Engineer: The target is an HPt domain-containing protein: MTVEQVYKNMDSDYASVKDRLQNDALIEKFLIKFLADESYANIFKNLEAQNLEEAFRAAHTLKGVCQNLGLDRLYKSSYDVTEALRNGKNDVTSEMMEKLESDYDITVSSIRELQ
The starting nanobody is: QVQLQESGGGLVQAGGSLRLSCAASGRSISDFALGWYRQAPGKEREFVATIPWDLETFYADSVKGRFTISRDNAKNTVYLQMNSLKPEDTAVYYCAALLVFDFTPEDPEDGPNLYWGQGTQVTVSS

The two are predicted to dock like this:
Amino acid sequence: MTVEQVYKNMDSDYASVKDRLQNDALIEKFLIKFLADESYANIFKNLEAQNLEEAFRAAHTLKGVCQNLGLDRLYKSSYDVTEALRNGKNDVTSEMMEKLESDYDITVSSIRELQ
Amino acid sequence: QVQLQESGGGLVQAGGSLRLSCAASGRSISDFALGWYRQAPGKEREFVATIPWDLETFYADSVKGRFTISRDNAKNTVYLQMNSLKPEDTAVYYCAALLVFDFTPEDPEDGPNLYWGQGTQVTVSS
């Protein structure tokens, strides 16, 4: 499966990422490295531990990685979680976390098609 | 925030060599994928080379075998060794730094975390 097809499967804008990085092998390298990124799991770990500041940092990191890699589906749901945790608040809902999980699963499944 | 400054450009005869340097300040480059891009008059900026955090290098086909990218994290500097230069290599060369992972709340939230230098002119005469 090509990098372009993987982005299509994630409802994500390949052209924007390609214009910025101009190298499919580099984009593929970044996507595969995303599979080892811990920020997603750290959101759940820190929410469970009631460490709201660390949960915010994890959500913010995931959002930033998604923005830089053009993972538009997951960017949107991680953005909402980030804002719900900003400035020490906890406005996170179960619907937001379910959407985050769904978007993460789609994103990871799509990237694994490159392996 | 990282700030990038290129040096080492100039005028060189076809077949000659130049070494570009890009000094970074404000933050360690160790977390960045670093690269060089170039823009010839009237053309779009194009990718030349990149060296990510794990040192695996990538090159545009037009420069493979002639150009070598390297980095020295201790000196906070990235280099582009350009050999066997051709007139078509004439361009402004830009250093670029991309922060993709290890993103923190102190990093800018808006736009891509892709930082550019001011550029250095390389002119290859025939």

Analyst: All structures and binding effects here are computed predictions, not measurements.

Engineer: Numbering each chain sequentially, binder F58 in CDR2 rests against target A25, L26 and K29, while CDR3's T104 grazes target H60. Would F58D+T104N make the binder better?

Analyst: Probably not; it looks worse. No reliable pose emerges, though a charge may suit that largely nonpolar patch poorly.

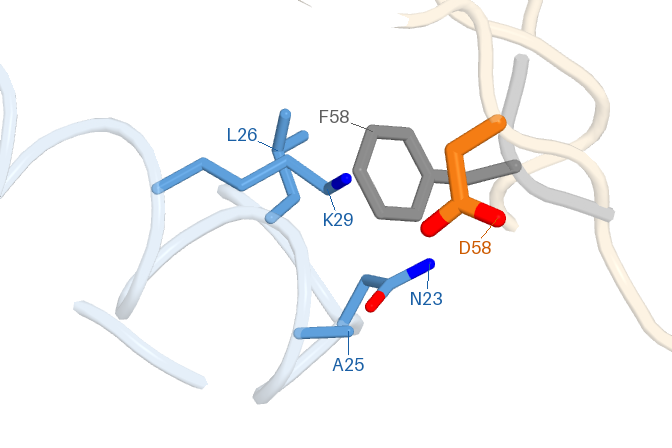
F58D beside target A25, L26 and K29, with the old side chain gray, the new orange and target residues blue. In every panel, a dashed line is a polar contact in that particular model; some don't hold up in repeat predictions, and the text doesn't count them.

Engineer: Binder W53 in CDR2 touches target F30 and K33; V100 in CDR3 touches target F30 and L69. Is W53V+V100L likely to harm binding?

Analyst: No, likely neutral. V53 loses steady contact and CDR2 loosens around target K29, while L100 adds target N68, possibly compensating.

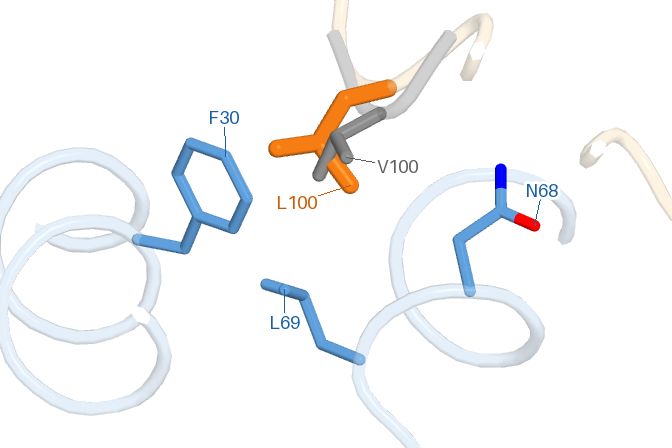
V100L with target F30, N68 and L69.

Engineer: In CDR3, F103 covers target H60, T61 and G64, and G111 brushes target Q67. Is F103M+G111K worse than the incumbent, our best design so far?

Analyst: No, it is predicted to be equivalent. M103 keeps only target T61 and K111 finds no lasting partner, so the ring seems dispensable.

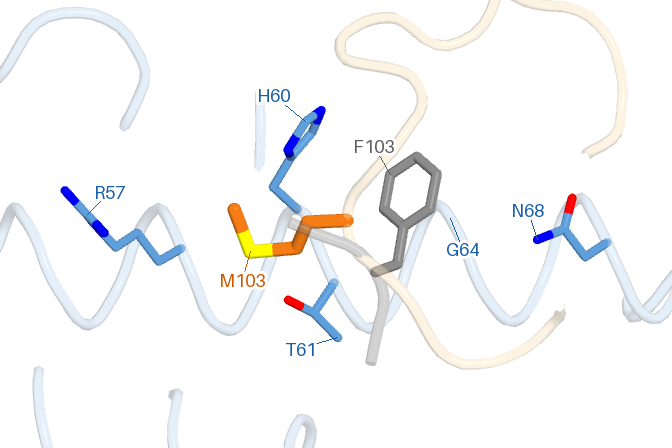
F103M near target H60, T61 and G64.

Engineer: I only have budget for improvements. Does E56Y+F58V qualify? CDR2's E56 forms a salt bridge with target K29, which binder F58 also touches.

Analyst: It doesn't; predicted binding drops. Y56 meets target K29 without charge pairing, and V58 leaves its patch for target N23. Either loss could matter.

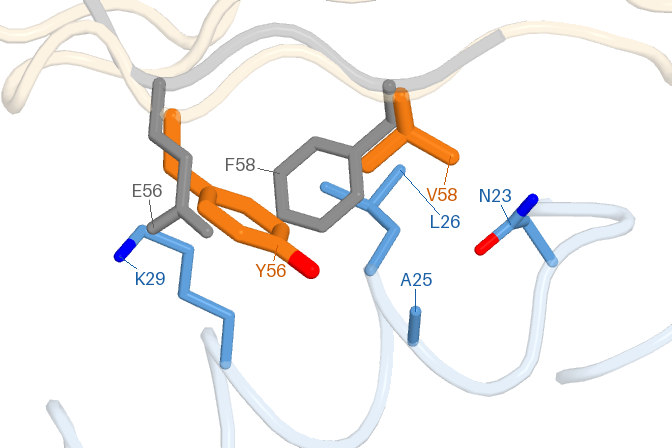
E56Y+F58V with target N23, A25, L26 and K29.

Engineer: In CDR3, E109 hydrogen-bonds to target H60 and pairs with target K63 and R86; P112 touches target R20. Is binding preserved, improved or reduced following E109D+P112L?

Analyst: Preserved, in the prediction. D109 keeps those polar links, so a shorter acid apparently suffices. L112 touches target R20 and Q67.

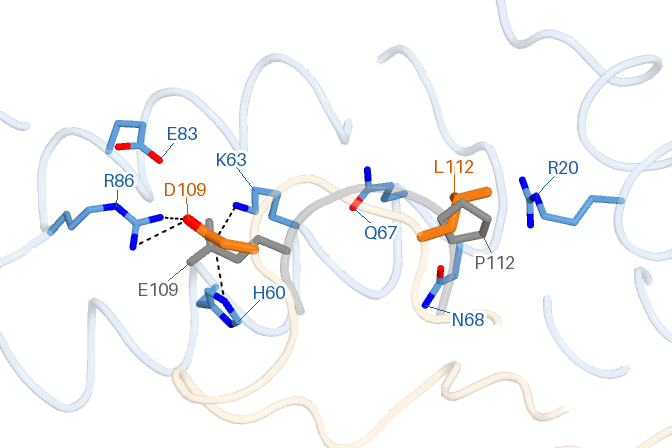
E109D+P112L among target R20, H60, K63, Q67 and R86.

Engineer: Binder V100 lies against target F30 and L69, and binder G111 skims target Q67. V100I+G111E would impair recognition: true?

Analyst: Not true; modelled recognition stays steady. I100 adds target N68 and keeps both nonpolar contacts, which may be enough. E111 has no stable partner.

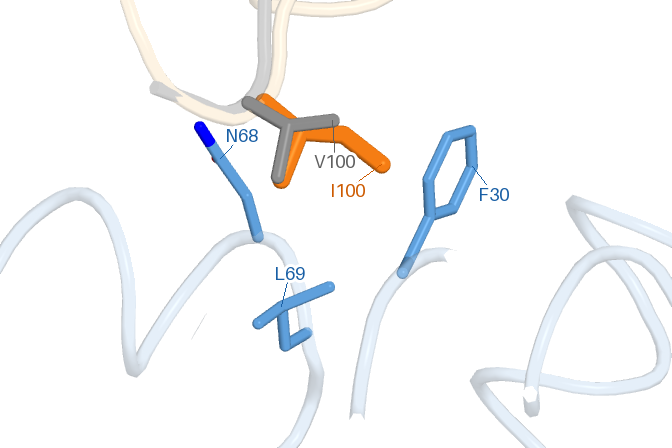
V100I beside target F30, N68 and L69.

Engineer: CDR3's F101 nestles among target F30, K33, F34, V65 and L69, while binder F58 covers the target's L26 patch. Would F58L+F101Y make the binder better?

Analyst: Probably not; it looks worse. L58 keeps its partners, but Y101 trades some packing for hydrogen bonds to the target backbone at F30 and F34. Its hydroxyl may fit this greasy site poorly.

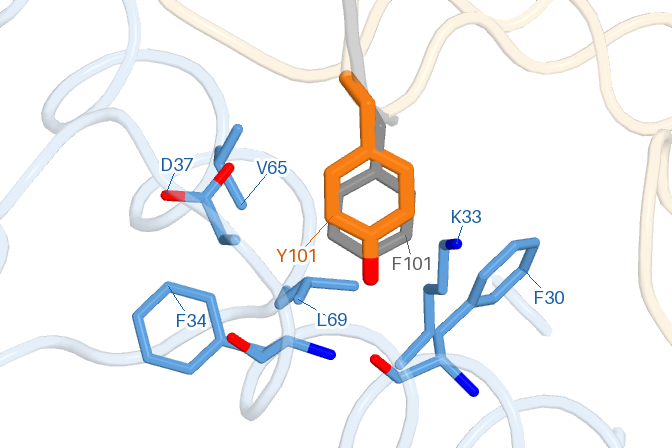
F101Y among target F30, K33, F34 and V65.

Engineer: CDR3's E106 pairs with target R57, and binder E109 with target K63 and R86. Is E106V+E109D likely to harm binding?

Analyst: Yes, likely harmful, with no dependable pose to inspect. E109D is tolerated alongside P112L, so suspicion falls on losing the acid at 106.

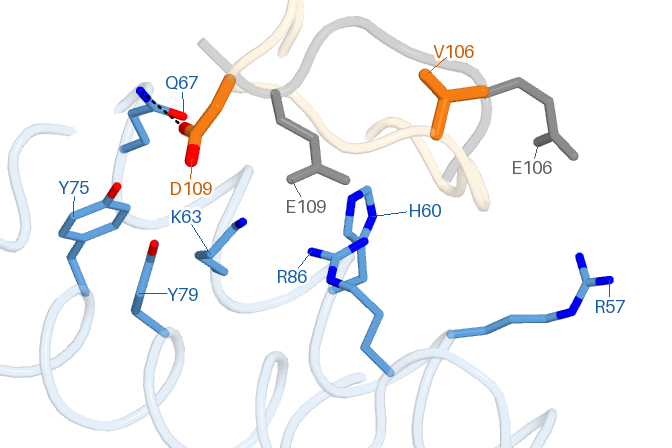
E106V+E109D near target R57, H60, K63 and R86.

Engineer: Binder F103 spans target H60, T61 and G64; binder E109 sits near the like-charged target E83. Is F103I+E109D worse than the incumbent?

Analyst: No, it is predicted to bind better and becomes the incumbent. I103 keeps target G64 and a backbone hydrogen bond to target T61. D109 retains its salt bridges while avoiding that like charge. Since E109D brings no gain in its earlier pairings, isoleucine may contribute, but neither mutation is isolated.

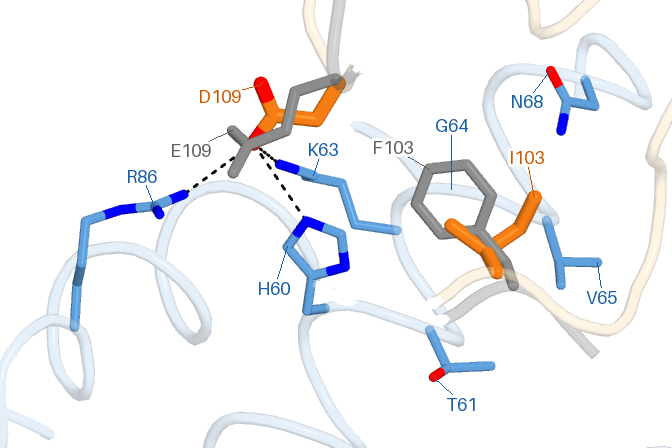
F103I+E109D with target H60, T61, K63, G64 and R86.

Engineer: Binder I103 now contacts target T61 and G64, and binder G111 grazes target Q67 and N68. Does I103L+G111L earn a place in my budget?

Analyst: It doesn't; expected binding falls. L103 touches target G64 and V65 but loses the T61 bond, and binder E106 loses target R57. L111 only skims target Q67. Altered branching or the loss of glycine may reshape the loop.

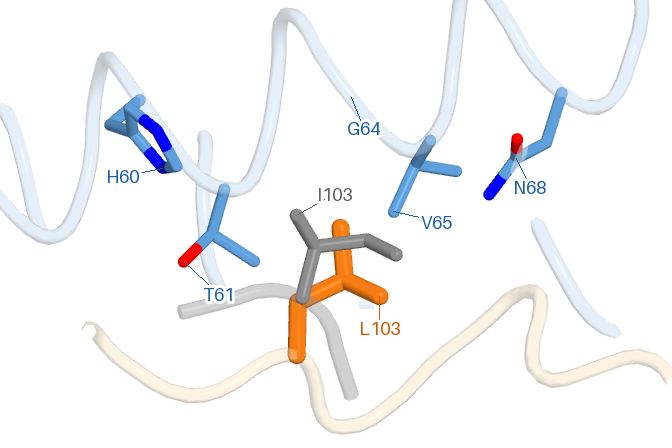
I103L near target T61, G64 and V65.

Engineer: In CDR2, P52 touches target K29, and W53 leans on target F30 and K33. Does P52L+W53E preserve, improve or reduce binding?

Analyst: Predicted binding improves, making this mutant the incumbent. L52 reaches target K29 and F30, while E53 forms a salt bridge with target K33. Nonpolar packing and charge pairing could both help.

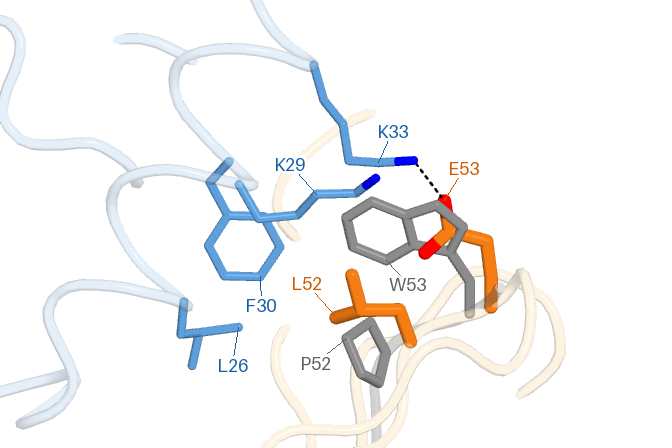
P52L+W53E beside target K29, F30 and K33.

Engineer: Binder E53 pairs with target K33, while CDR3's D102 lacks a regular partner. E53W+D102N would impair recognition: true?

Analyst: Not true; computed recognition holds. W53 regains target F30 and K33, and N102 brushes target T61. That hints that binder L52 matters more than E53 to the preceding gain.

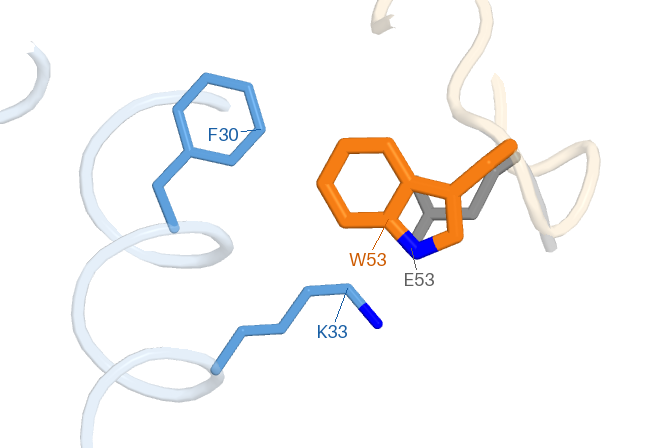
E53W with target F30 and K33.

Engineer: CDR2's T50 touches target L26; binder V100 contacts target F30, L69 and, through its backbone, N68. Would T50W+V100M make the binder better?

Analyst: Probably not; it looks unchanged. Both larger residues keep those partners. Binder D54 gains a salt bridge while binder E53 loses one, so the shifts may cancel.

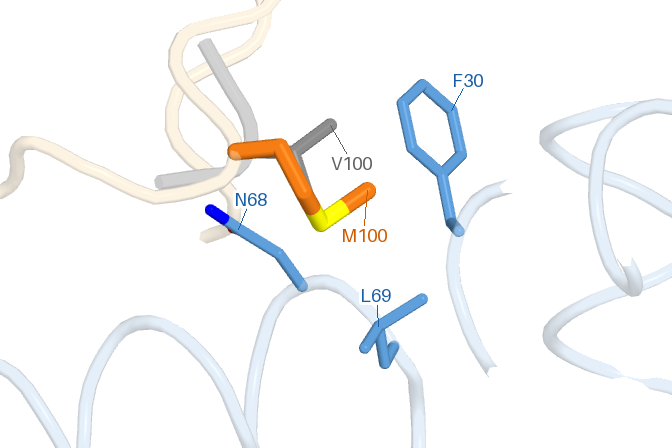
V100M near target F30, N68 and L69.

Engineer: CDR3's V100 and N113 both hydrogen-bond to target N68. Is V100I+N113H likely to harm binding?

Analyst: No, likely neutral. Both replacements preserve those bonds, which plausibly explains the tolerance.

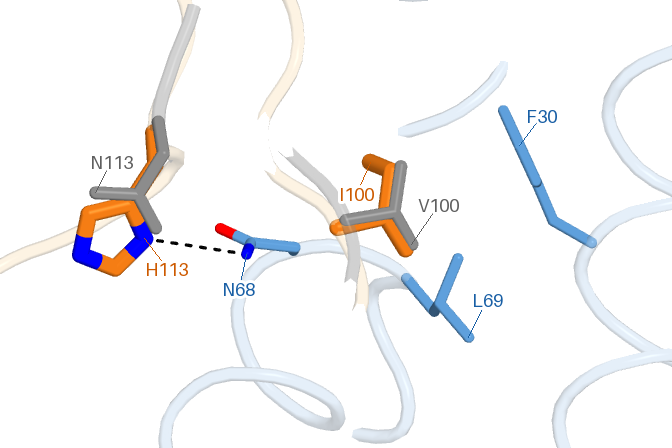
V100I+N113H with target F30, N68 and L69.

Engineer: Binder F58 covers target A25, L26 and K29, and binder V100 meets target F30, N68 and L69. Is F58W+V100Y worse than the incumbent?

Analyst: Yes, predicted binding is far worse. W58 loses target L26, while Y100 reaches target K33 but drops the N68 bond. Binder F101 also loses target L69. The larger rings may crowd these sites.

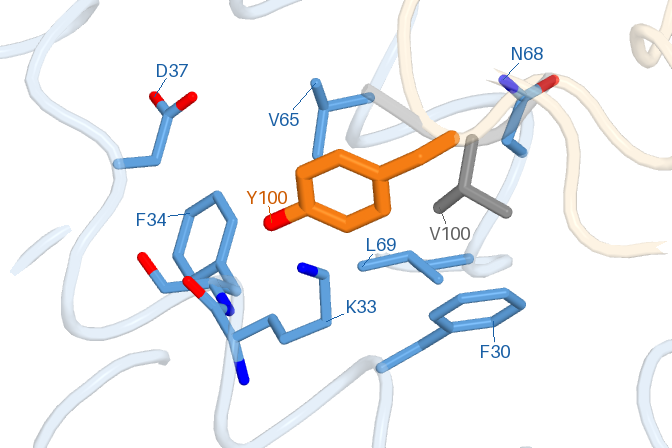
V100Y among target F30, K33, N68 and L69.

Engineer: CDR3's L99 bonds through its backbone to target N68; binder F101 contacts target K33, F34, V65 and L69. Does L99Q+F101K qualify as an improvement?

Analyst: It doesn't; predicted binding falls steeply. Q99 keeps its bond. K101 pairs with target D37 but abandons target K33, F34 and L69, suggesting a salt bridge cannot replace the ring's packing.

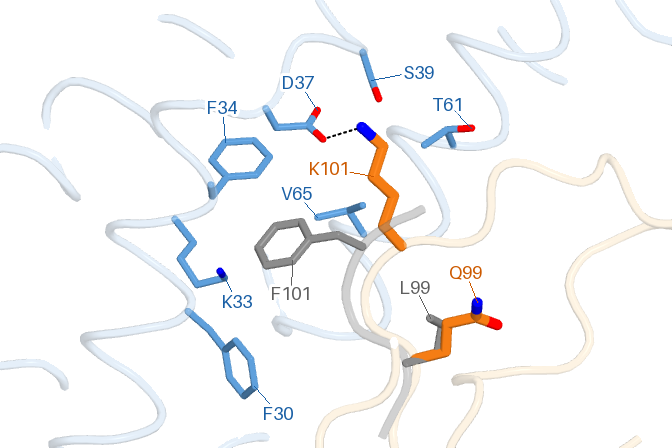
L99Q+F101K with target F34, D37, T61 and V65.

Engineer: CDR3's L98 lightly touches target L21 and F30, and binder D109 pairs with target K63. Is binding preserved, improved or reduced following L98D+D109S?

Analyst: Reduced, as modelled. D98 gains a salt bridge with target R20, but S109 merely brushes target K63. Losing that charge pair, or placing an acid near nonpolar residues, may outweigh the gain.

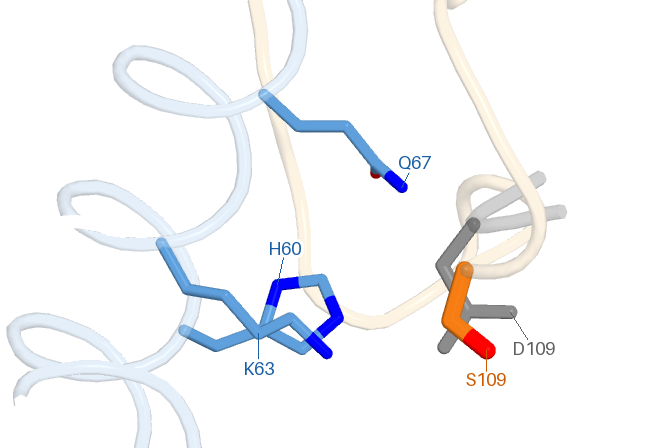
D109S near target H60, K63 and Q67.

Engineer: Binder E53 pairs with target K33, and CDR3's P105 rests on target F56, R57 and H60. E53Y+P105E would impair recognition: true?

Analyst: True, recognition is expected to suffer. Y53 touches target K33 without a salt bridge, and E105 retains only target F56. Position 53 tolerates varied residues, so losing proline's fit and rigidity seems the likelier cause.

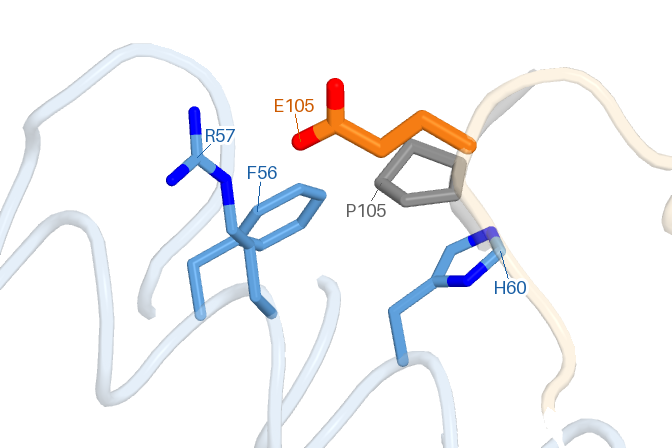
P105E beside target F56, R57 and H60.

Engineer: Which design is best overall?

Analyst: P52L+W53E+F103I+E109D, predicted to bind far better than the start: QVQLQESGGGLVQAGGSLRLSCAASGRSISDFALGWYRQAPGKEREFVATILEDLETFYADSVKGRFTISRDNAKNTVYLQMNSLKPEDTAVYYCAALLVFDITPEDPDDGPNLYWGQGTQVTVSS

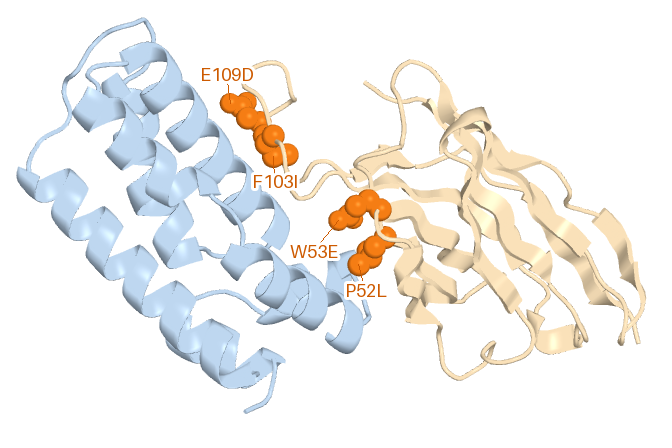
The whole final complex, target pale blue and binder pale orange, with side chains that differ from the start as orange spheres.

Engineer: What does this target want from a binder?

Analyst: The mutations come in pairs, so single-position preferences are inferences. The predictions favor phenylalanine at binder 58, against target A25, L26 and K29, and at binder 101, against target F34, V65 and L69. Every mutant replacing either fares worse. They also favor binder L52 and an aliphatic residue at 100 against target F30, binder I103 over target G64, and proline at binder 105.

Around that packing, they favor acids at binder 56, 106 and 109, facing target K29, R57 and K63, plus CDR3 backbone hydrogen bonds to target T61 and N68. Binder 53 is more permissive. The predictions argue against removing those acids, putting a hydroxyl or charge at 101, or introducing bulkier rings at 58 and 100 together.